The target is a MazF family transcriptional regulator from the DPANN group.

Target sequence: MRMQENGHENMLEISKGEIWLIDLPEGMGHEQKGKRPGIVAAGVKQTSIAIILPLTGEMDKARFAWTHPIAPSKENGLDKESVCLVFQMRSLDKQRLIHKFGKIEKKDMEAIDAILADMLKLERRS

Starting binder sequence: MSEEEEEKEIKKEILRLFLKIVERAEERFRELVKEDSSFSKEDIEEYEEIVREDKKQLDPLLAEIRSQ

In silico complex, binder last:
Amino acid sequence: MRMQENGHENMLEISKGEIWLIDLPEGMGHEQKGKRPGIVAAGVKQTSIAIILPLTGEMDKARFAWTHPIAPSKENGLDKESVCLVFQMRSLDKQRLIHKFGKIEKKDMEAIDAILADMLKLERRS
Amino acid sequence: MSEEEEEKEIKKEILRLFLKIVERAEERFRELVKEDSSFSKEDIEEYEEIVREDKKQLDPLLAEIRSQ
């Protein structure tokens, strides 16, 4: 049991709506930060993969479809206004989740879920 | 079927769903851009780079599982 105090094994427990600092694949992106916050949209015990929705501080992107603005709060742990870029959904190894900031408010998660449902409809198509 | 084989099957199915979701999201985004002119060329190019990167990461994982 002591060996598991700081370990993240198959028992890494992440929950939908948690906001984490994410270590994105290097080194083509922003030189000031190699890391970005992201929202956990889904995570299952059976895999080491999580579905992550990236956040950006570029607020002008809130005008686009499949995005959702998020105000900072003590609960969610963000320090500035952000935009969730739902259409940039990523599948990432859970080891890339570095540090948890907090958890998104229920209203924001519900709005994001509605966007995901619209974007990812498994509609029948002939 | 052993538990190990069952876990491999579940992992394969999840990875296939992720790839299908990425491809579906790409198709849906291209349809949206045709109807919504508020997206700049830079926004579209950034999105296409992300999709390309995600596919590059998923394809090797699926290939490794198939070779097992």

All structures here are computed, not measured, as is every verdict on whether an edit strengthens binding, weakens it or leaves it alone.

What does F39G, in the loop between the binder's helices, do to binding?

Result: It is predicted to diminish binding sharply. F39 rests against the target's F64, and the mutant cannot be placed reliably on the target. Glycine probably both removes a useful aromatic contact and loosens the loop.

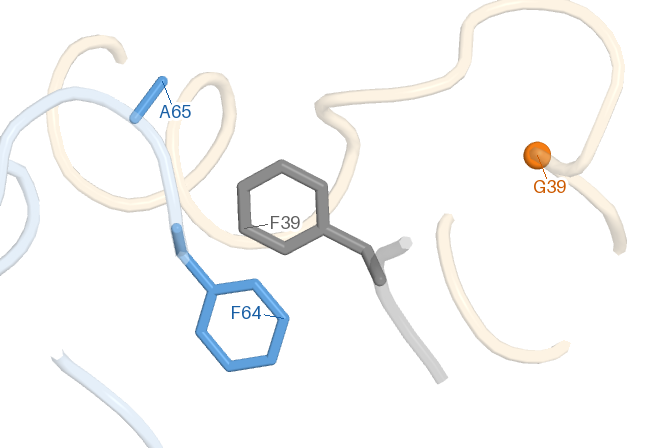
F39G laid onto the earlier design's pose near target F64 and A65, with the old side chain gray, the new one orange and target residues blue. In every panel, a dashed line is a polar contact in that particular model; the description keeps to bonds found in a majority of the models.

How does L32G, in the binder's first helix, compare with the starting design?

Result: The edit is predicted to destabilize the complex. L32 lies against the target's A65 and W66, and with glycine the binding arrangement becomes uncertain. Losing this nonpolar contact is a likely cause.

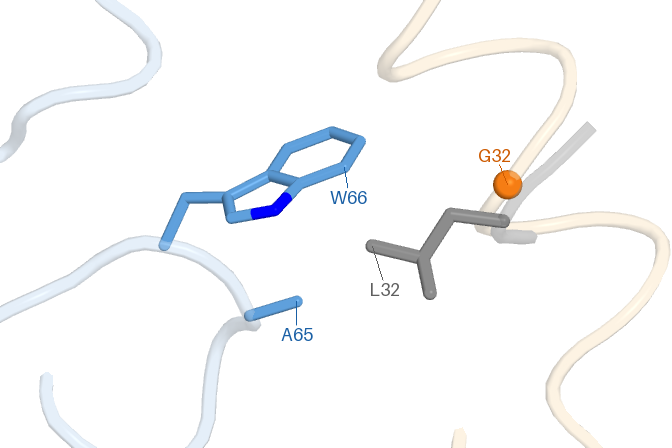
L32G beside target A65 and W66.

What happens with D54S, in the binder's second helix?

Result: This edit is predicted to boost binding greatly, and the mutant becomes the best design so far. D54 touches the target's R90 and forms a salt bridge with it. Serine gives that up for hydrogen bonds with target S91, involving the backbones of both residues. Elsewhere, binder F18 gains contact with target A42, and binder L58 with target I49 and S91. The smaller, neutral side chain may let the helix settle closer, outweighing the lost charge pair.

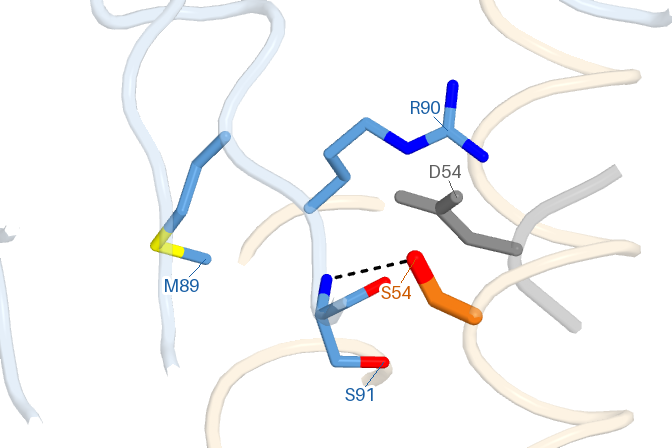
D54S with target M89, R90 and S91.

With S54 carried forward, what is the effect of E46G in the second helix?

Result: It is predicted to destabilize the complex severely. E46 only grazes the target's Q88, while glycine makes no lasting contact and binder Y47 now reaches Q88. These small shifts do not explain the loss, which may reflect glycine's tendency to weaken helices.

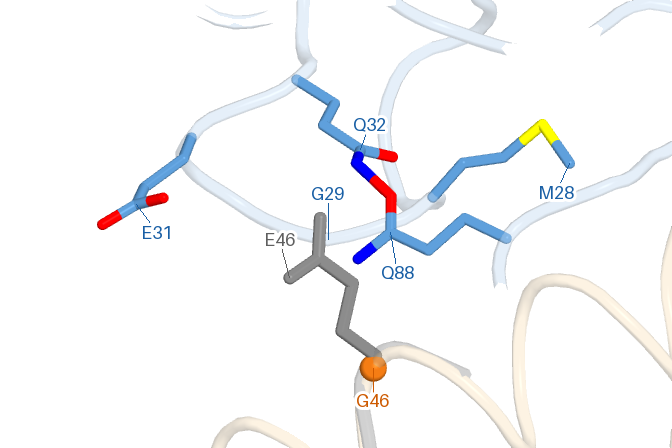
E46G near target M28, G29, E31, Q32 and Q88.

How does the charge reversal E42K, in the same helix, fare?

Result: Predicted binding is about the same, and the edit is not kept. E42 hydrogen-bonds to the target's H30, whereas lysine finds no regular partner. That bond appears dispensable, as exposed polar contacts often are because water competes for them.

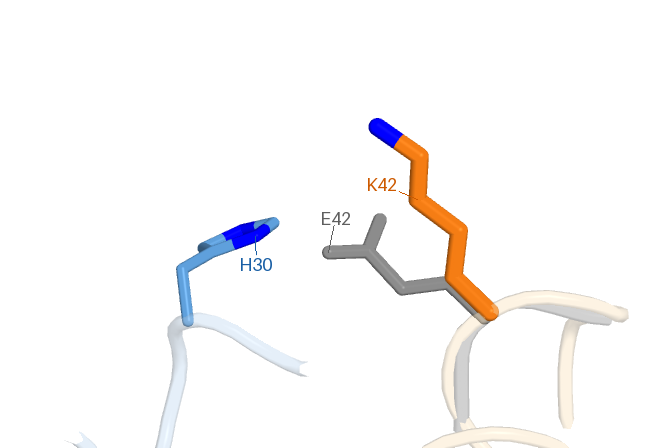
E42K beside target H30.

What does the loop edit F39H do?

Result: The mutant is predicted to diminish binding markedly. In the best design so far, F39 touches both F64 and F87 of the target, but histidine yields no trustworthy bound structure. Its ring is smaller and more polar, and probably a poor match for these phenylalanines.

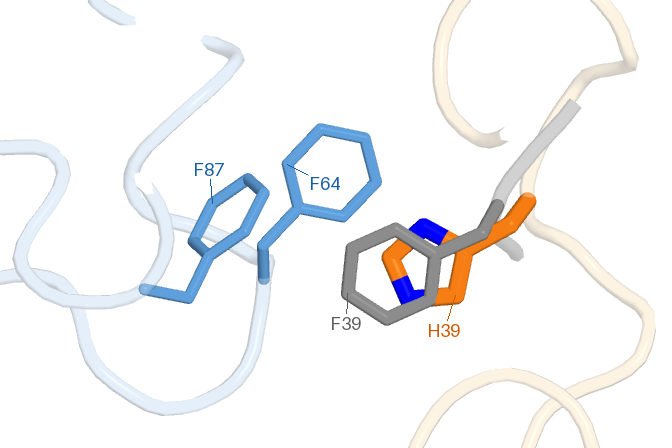
F39H laid onto the earlier design's pose, with target F64 and F87.

What follows from E4R, near the start of the binder's first helix?

Result: The edit is predicted to preserve binding and is not adopted. Neither glutamate nor arginine stays in touch with the target, so the charge here seems to matter little.

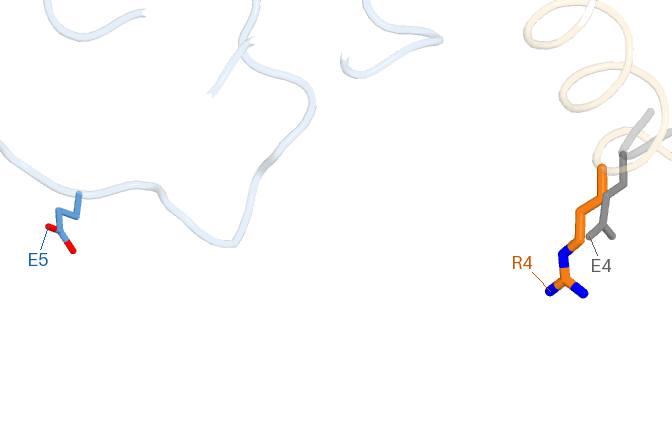
Binder edit E4R, shown with the target's E5.

And what about E4K?

Result: Predicted binding is essentially unchanged, so E4 stays. Lysine also lacks a consistent target partner, as fits a position outside the interface.

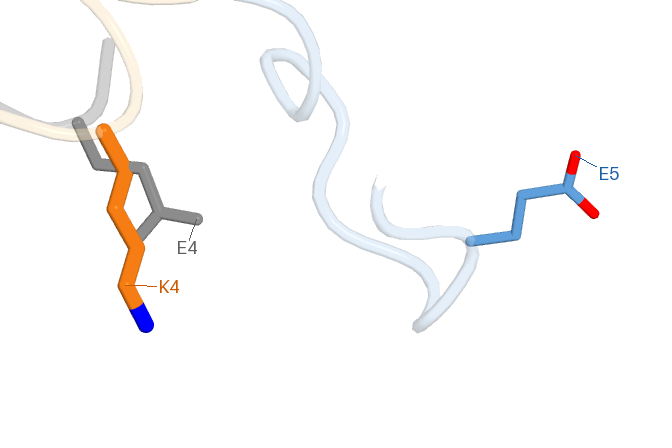
Binder edit E4K, shown with the target's E5.

How does the complex respond to E53F in the second helix?

Result: This edit is predicted to destabilize it strongly. E53 merely brushes the target's R90, yet the mutant has no dependable docking position. The old contact is too faint to explain this, though a bulky nonpolar ring may fit badly beside the charged R90.

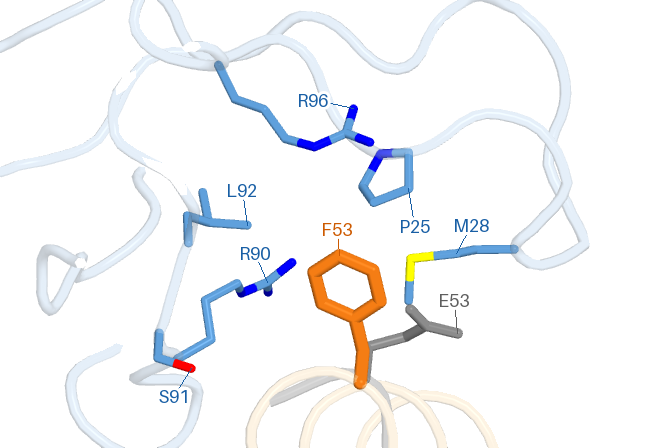
E53F among target P25, M28, R90, S91, L92 and R96.

What is the effect of L32F in the first helix?

Result: It is predicted to diminish binding substantially. Phenylalanine meets the target's A65 and W66 just as leucine does, and binder D43 gains a salt bridge with target K61. The contacts do not account for the decline, but a rigid ring may suit this spot less well than leucine.

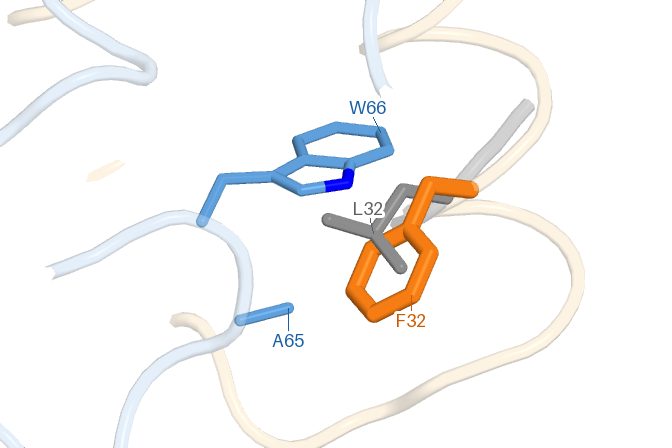
L32F beside target A65 and W66.

How does L32I compare with the best design so far?

Result: It is predicted to destabilize the complex greatly. Leucine's contacts with target A65 and W66 give way to an uncertain binding mode. Isoleucine has the same size but branches nearer the backbone. Together with the glycine and phenylalanine mutants, this suggests that the site needs leucine's particular shape.

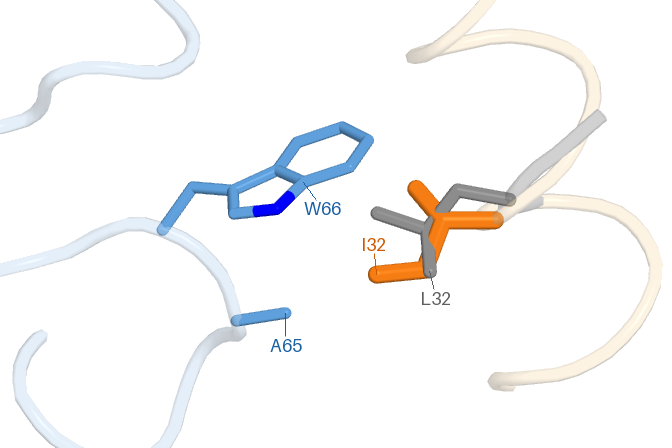
L32I beside target A65 and W66.

What does L15Y, in the first helix, do?

Result: The edit is predicted to diminish binding. Tyrosine retains leucine's contacts with the target's T47 and I49 and adds a hydrogen bond to the backbone of target S48, while binder Q57 reaches target I49. However, binder I14 loses target Q46, binder L58 loses target I49, and the backbone of binder S54 no longer bonds to target S91. The larger ring may shift the binder, costing more than its new bond returns.

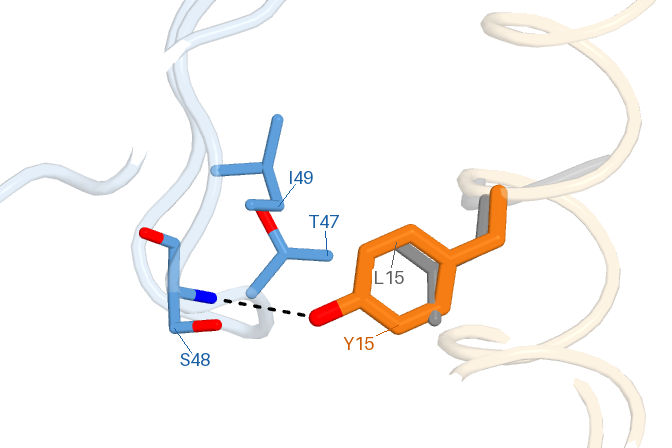
L15Y with target T47, S48 and I49.

What happens with V22I in the same helix?

Result: It is predicted to stabilize the complex, making this mutant the best design so far. V22 hardly reaches the target's M89, whereas isoleucine nestles against both M89 and R90. The extra carbon probably fills a gap, enough to offset binder L15 losing contact with target T47.

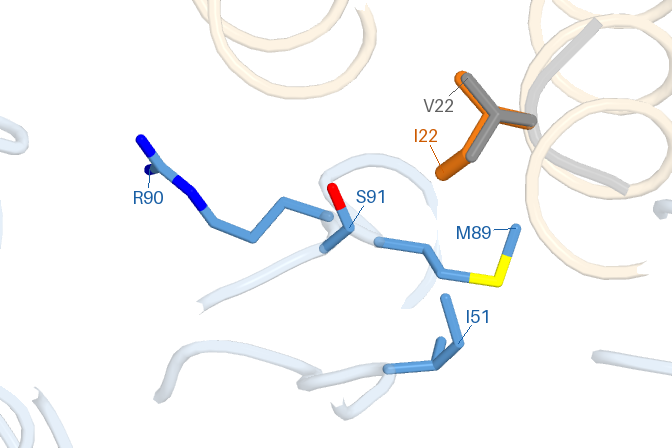
V22I with target I51, M89, R90 and S91.

Starting from the design with S54 and I22, how does I22R fare?

Result: The edit is predicted to diminish binding steeply. Isoleucine's fit against target M89 and R90 is replaced by an unreliable placement of the binder. Arginine likely brings too much length, and a positive charge, to a snug site beside the target's own arginine.

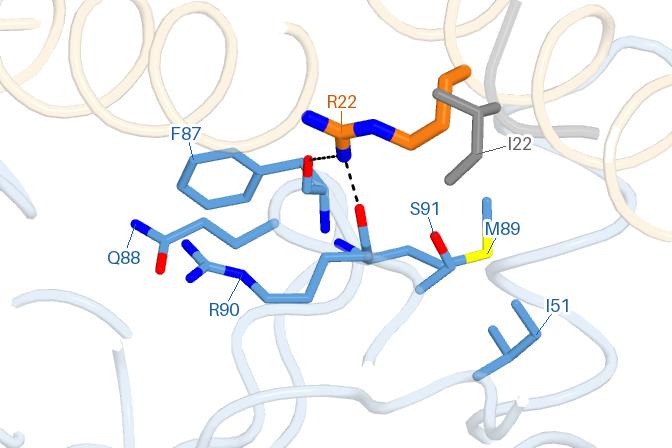
I22R among target I51, F87, Q88, M89, R90 and S91.

What is the effect of I50L in the second helix?

Result: This mutant is predicted to destabilize the complex. Both side chains touch the target's Q88 and R90, so the contacts leave the difference unexplained. Isoleucine's branching may simply fit that surface better.

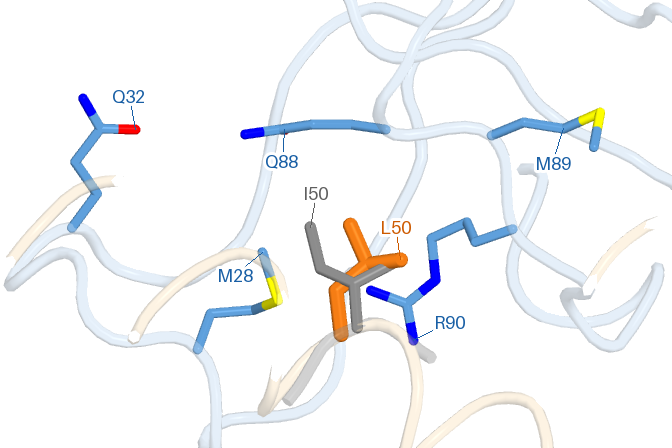
I50L near target M28, Q32, Q88, M89 and R90.

How does F39W in the loop affect binding?

Result: It is predicted to diminish binding. Tryptophan keeps the contacts with target F64 and F87, but binder L32 loses target A65, perhaps displaced by the larger ring. With glycine and histidine also unfavorable, the position seems to prefer a nonpolar ring of phenylalanine's size.

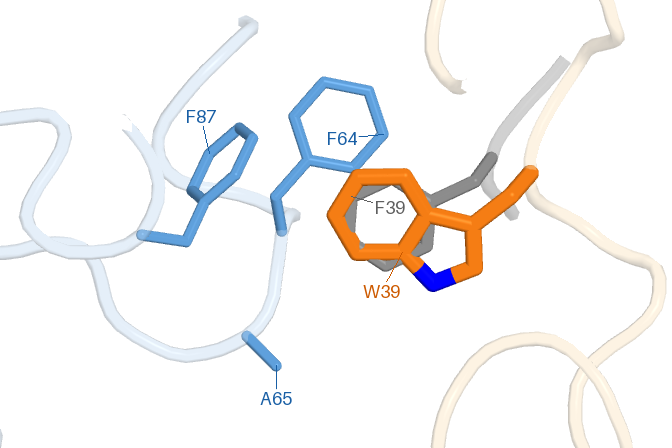
F39W with target F64, A65 and F87.

What does E49K, in the second helix, do?

Result: The edit is predicted to leave binding much as it is, and is not carried forward. E49 leans on the target's M28, which lysine only skims. Neither that contact nor the charge appears decisive.

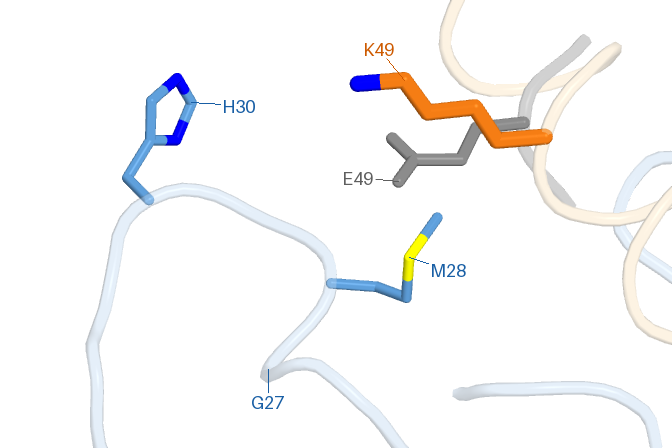
E49K near target G27, M28 and H30.

How does the loop edit D36W fare?

Result: It is predicted to destabilize the complex considerably. D36 touches the target's A65 only lightly, and tryptophan forms no persistent contact. So small a change does not explain the outcome. Aspartate often supports turns, so the cost may lie in the binder's own loop shape.

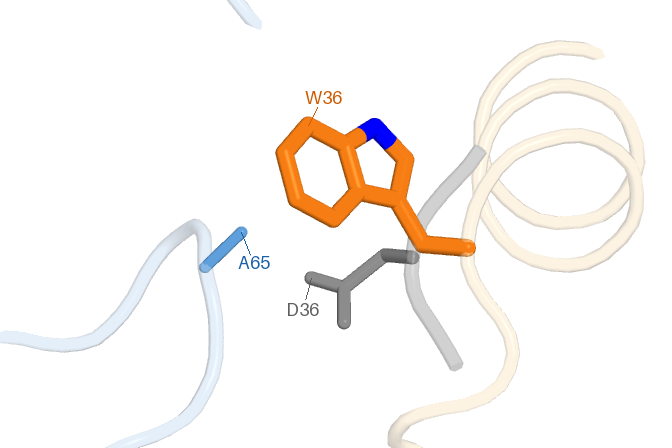
D36W beside target A65.

The best design overall carries D54S and V22I. It is predicted to bind much more strongly than the starting design, and its interface is modelled with confidence.

Its sequence is: MSEEEEEKEIKKEILRLFLKIIERAEERFRELVKEDSSFSKEDIEEYEEIVRESKKQLDPLLAEIRSQ

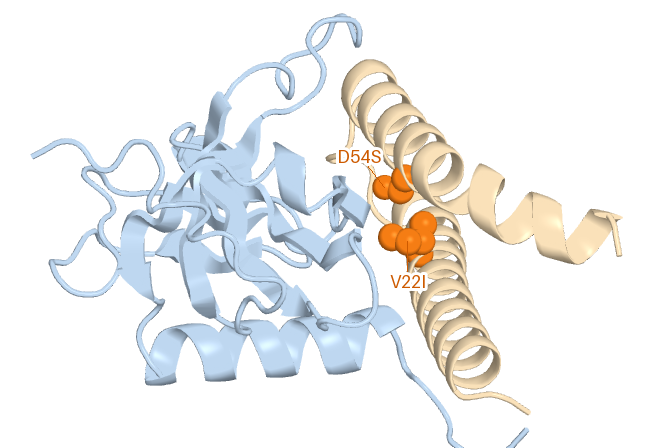
The whole final complex, with the target pale blue, the binder pale orange and the side chains that differ from the start as orange spheres.

For this target, the predictions favor closely fitted nonpolar side chains. The binder needs phenylalanine at 39 against target F64 and F87, and leucine at 32 against target A65 and W66, as every substitute tried is predicted to bind less well. Isoleucine is preferred at 22, against target M89 and R90, and at 50, against target Q88 and R90. Leucine does better than tyrosine at 15, beside target I49. At 54, the predictions favor a small, neutral serine that hydrogen-bonds to target S91 over an aspartate paired with target R90.

Other binder positions contribute to the modelled interface but are untested. I10, I14, F18 and L58 cover the target's surface around A42, V44, Q46, I49 and I51. Binder I21 meets target M89 and L120, and binder F29 and Y47 meet target F87. Binder R24 and R28 hydrogen-bond to the target's backbone from D118 to L120, and binder Q57 bonds to target S91 and L92.

Binder positions 4, 42 and 49 accept a reversed charge with little predicted effect. The predictions argue against arginine at 22, glycine at 32, 39 or 46, and large aromatic replacements at 15, 32, 36, 39 or 53. They also favor keeping the binder's D36, E46 and E53, even though these residues make only modest contact with the target.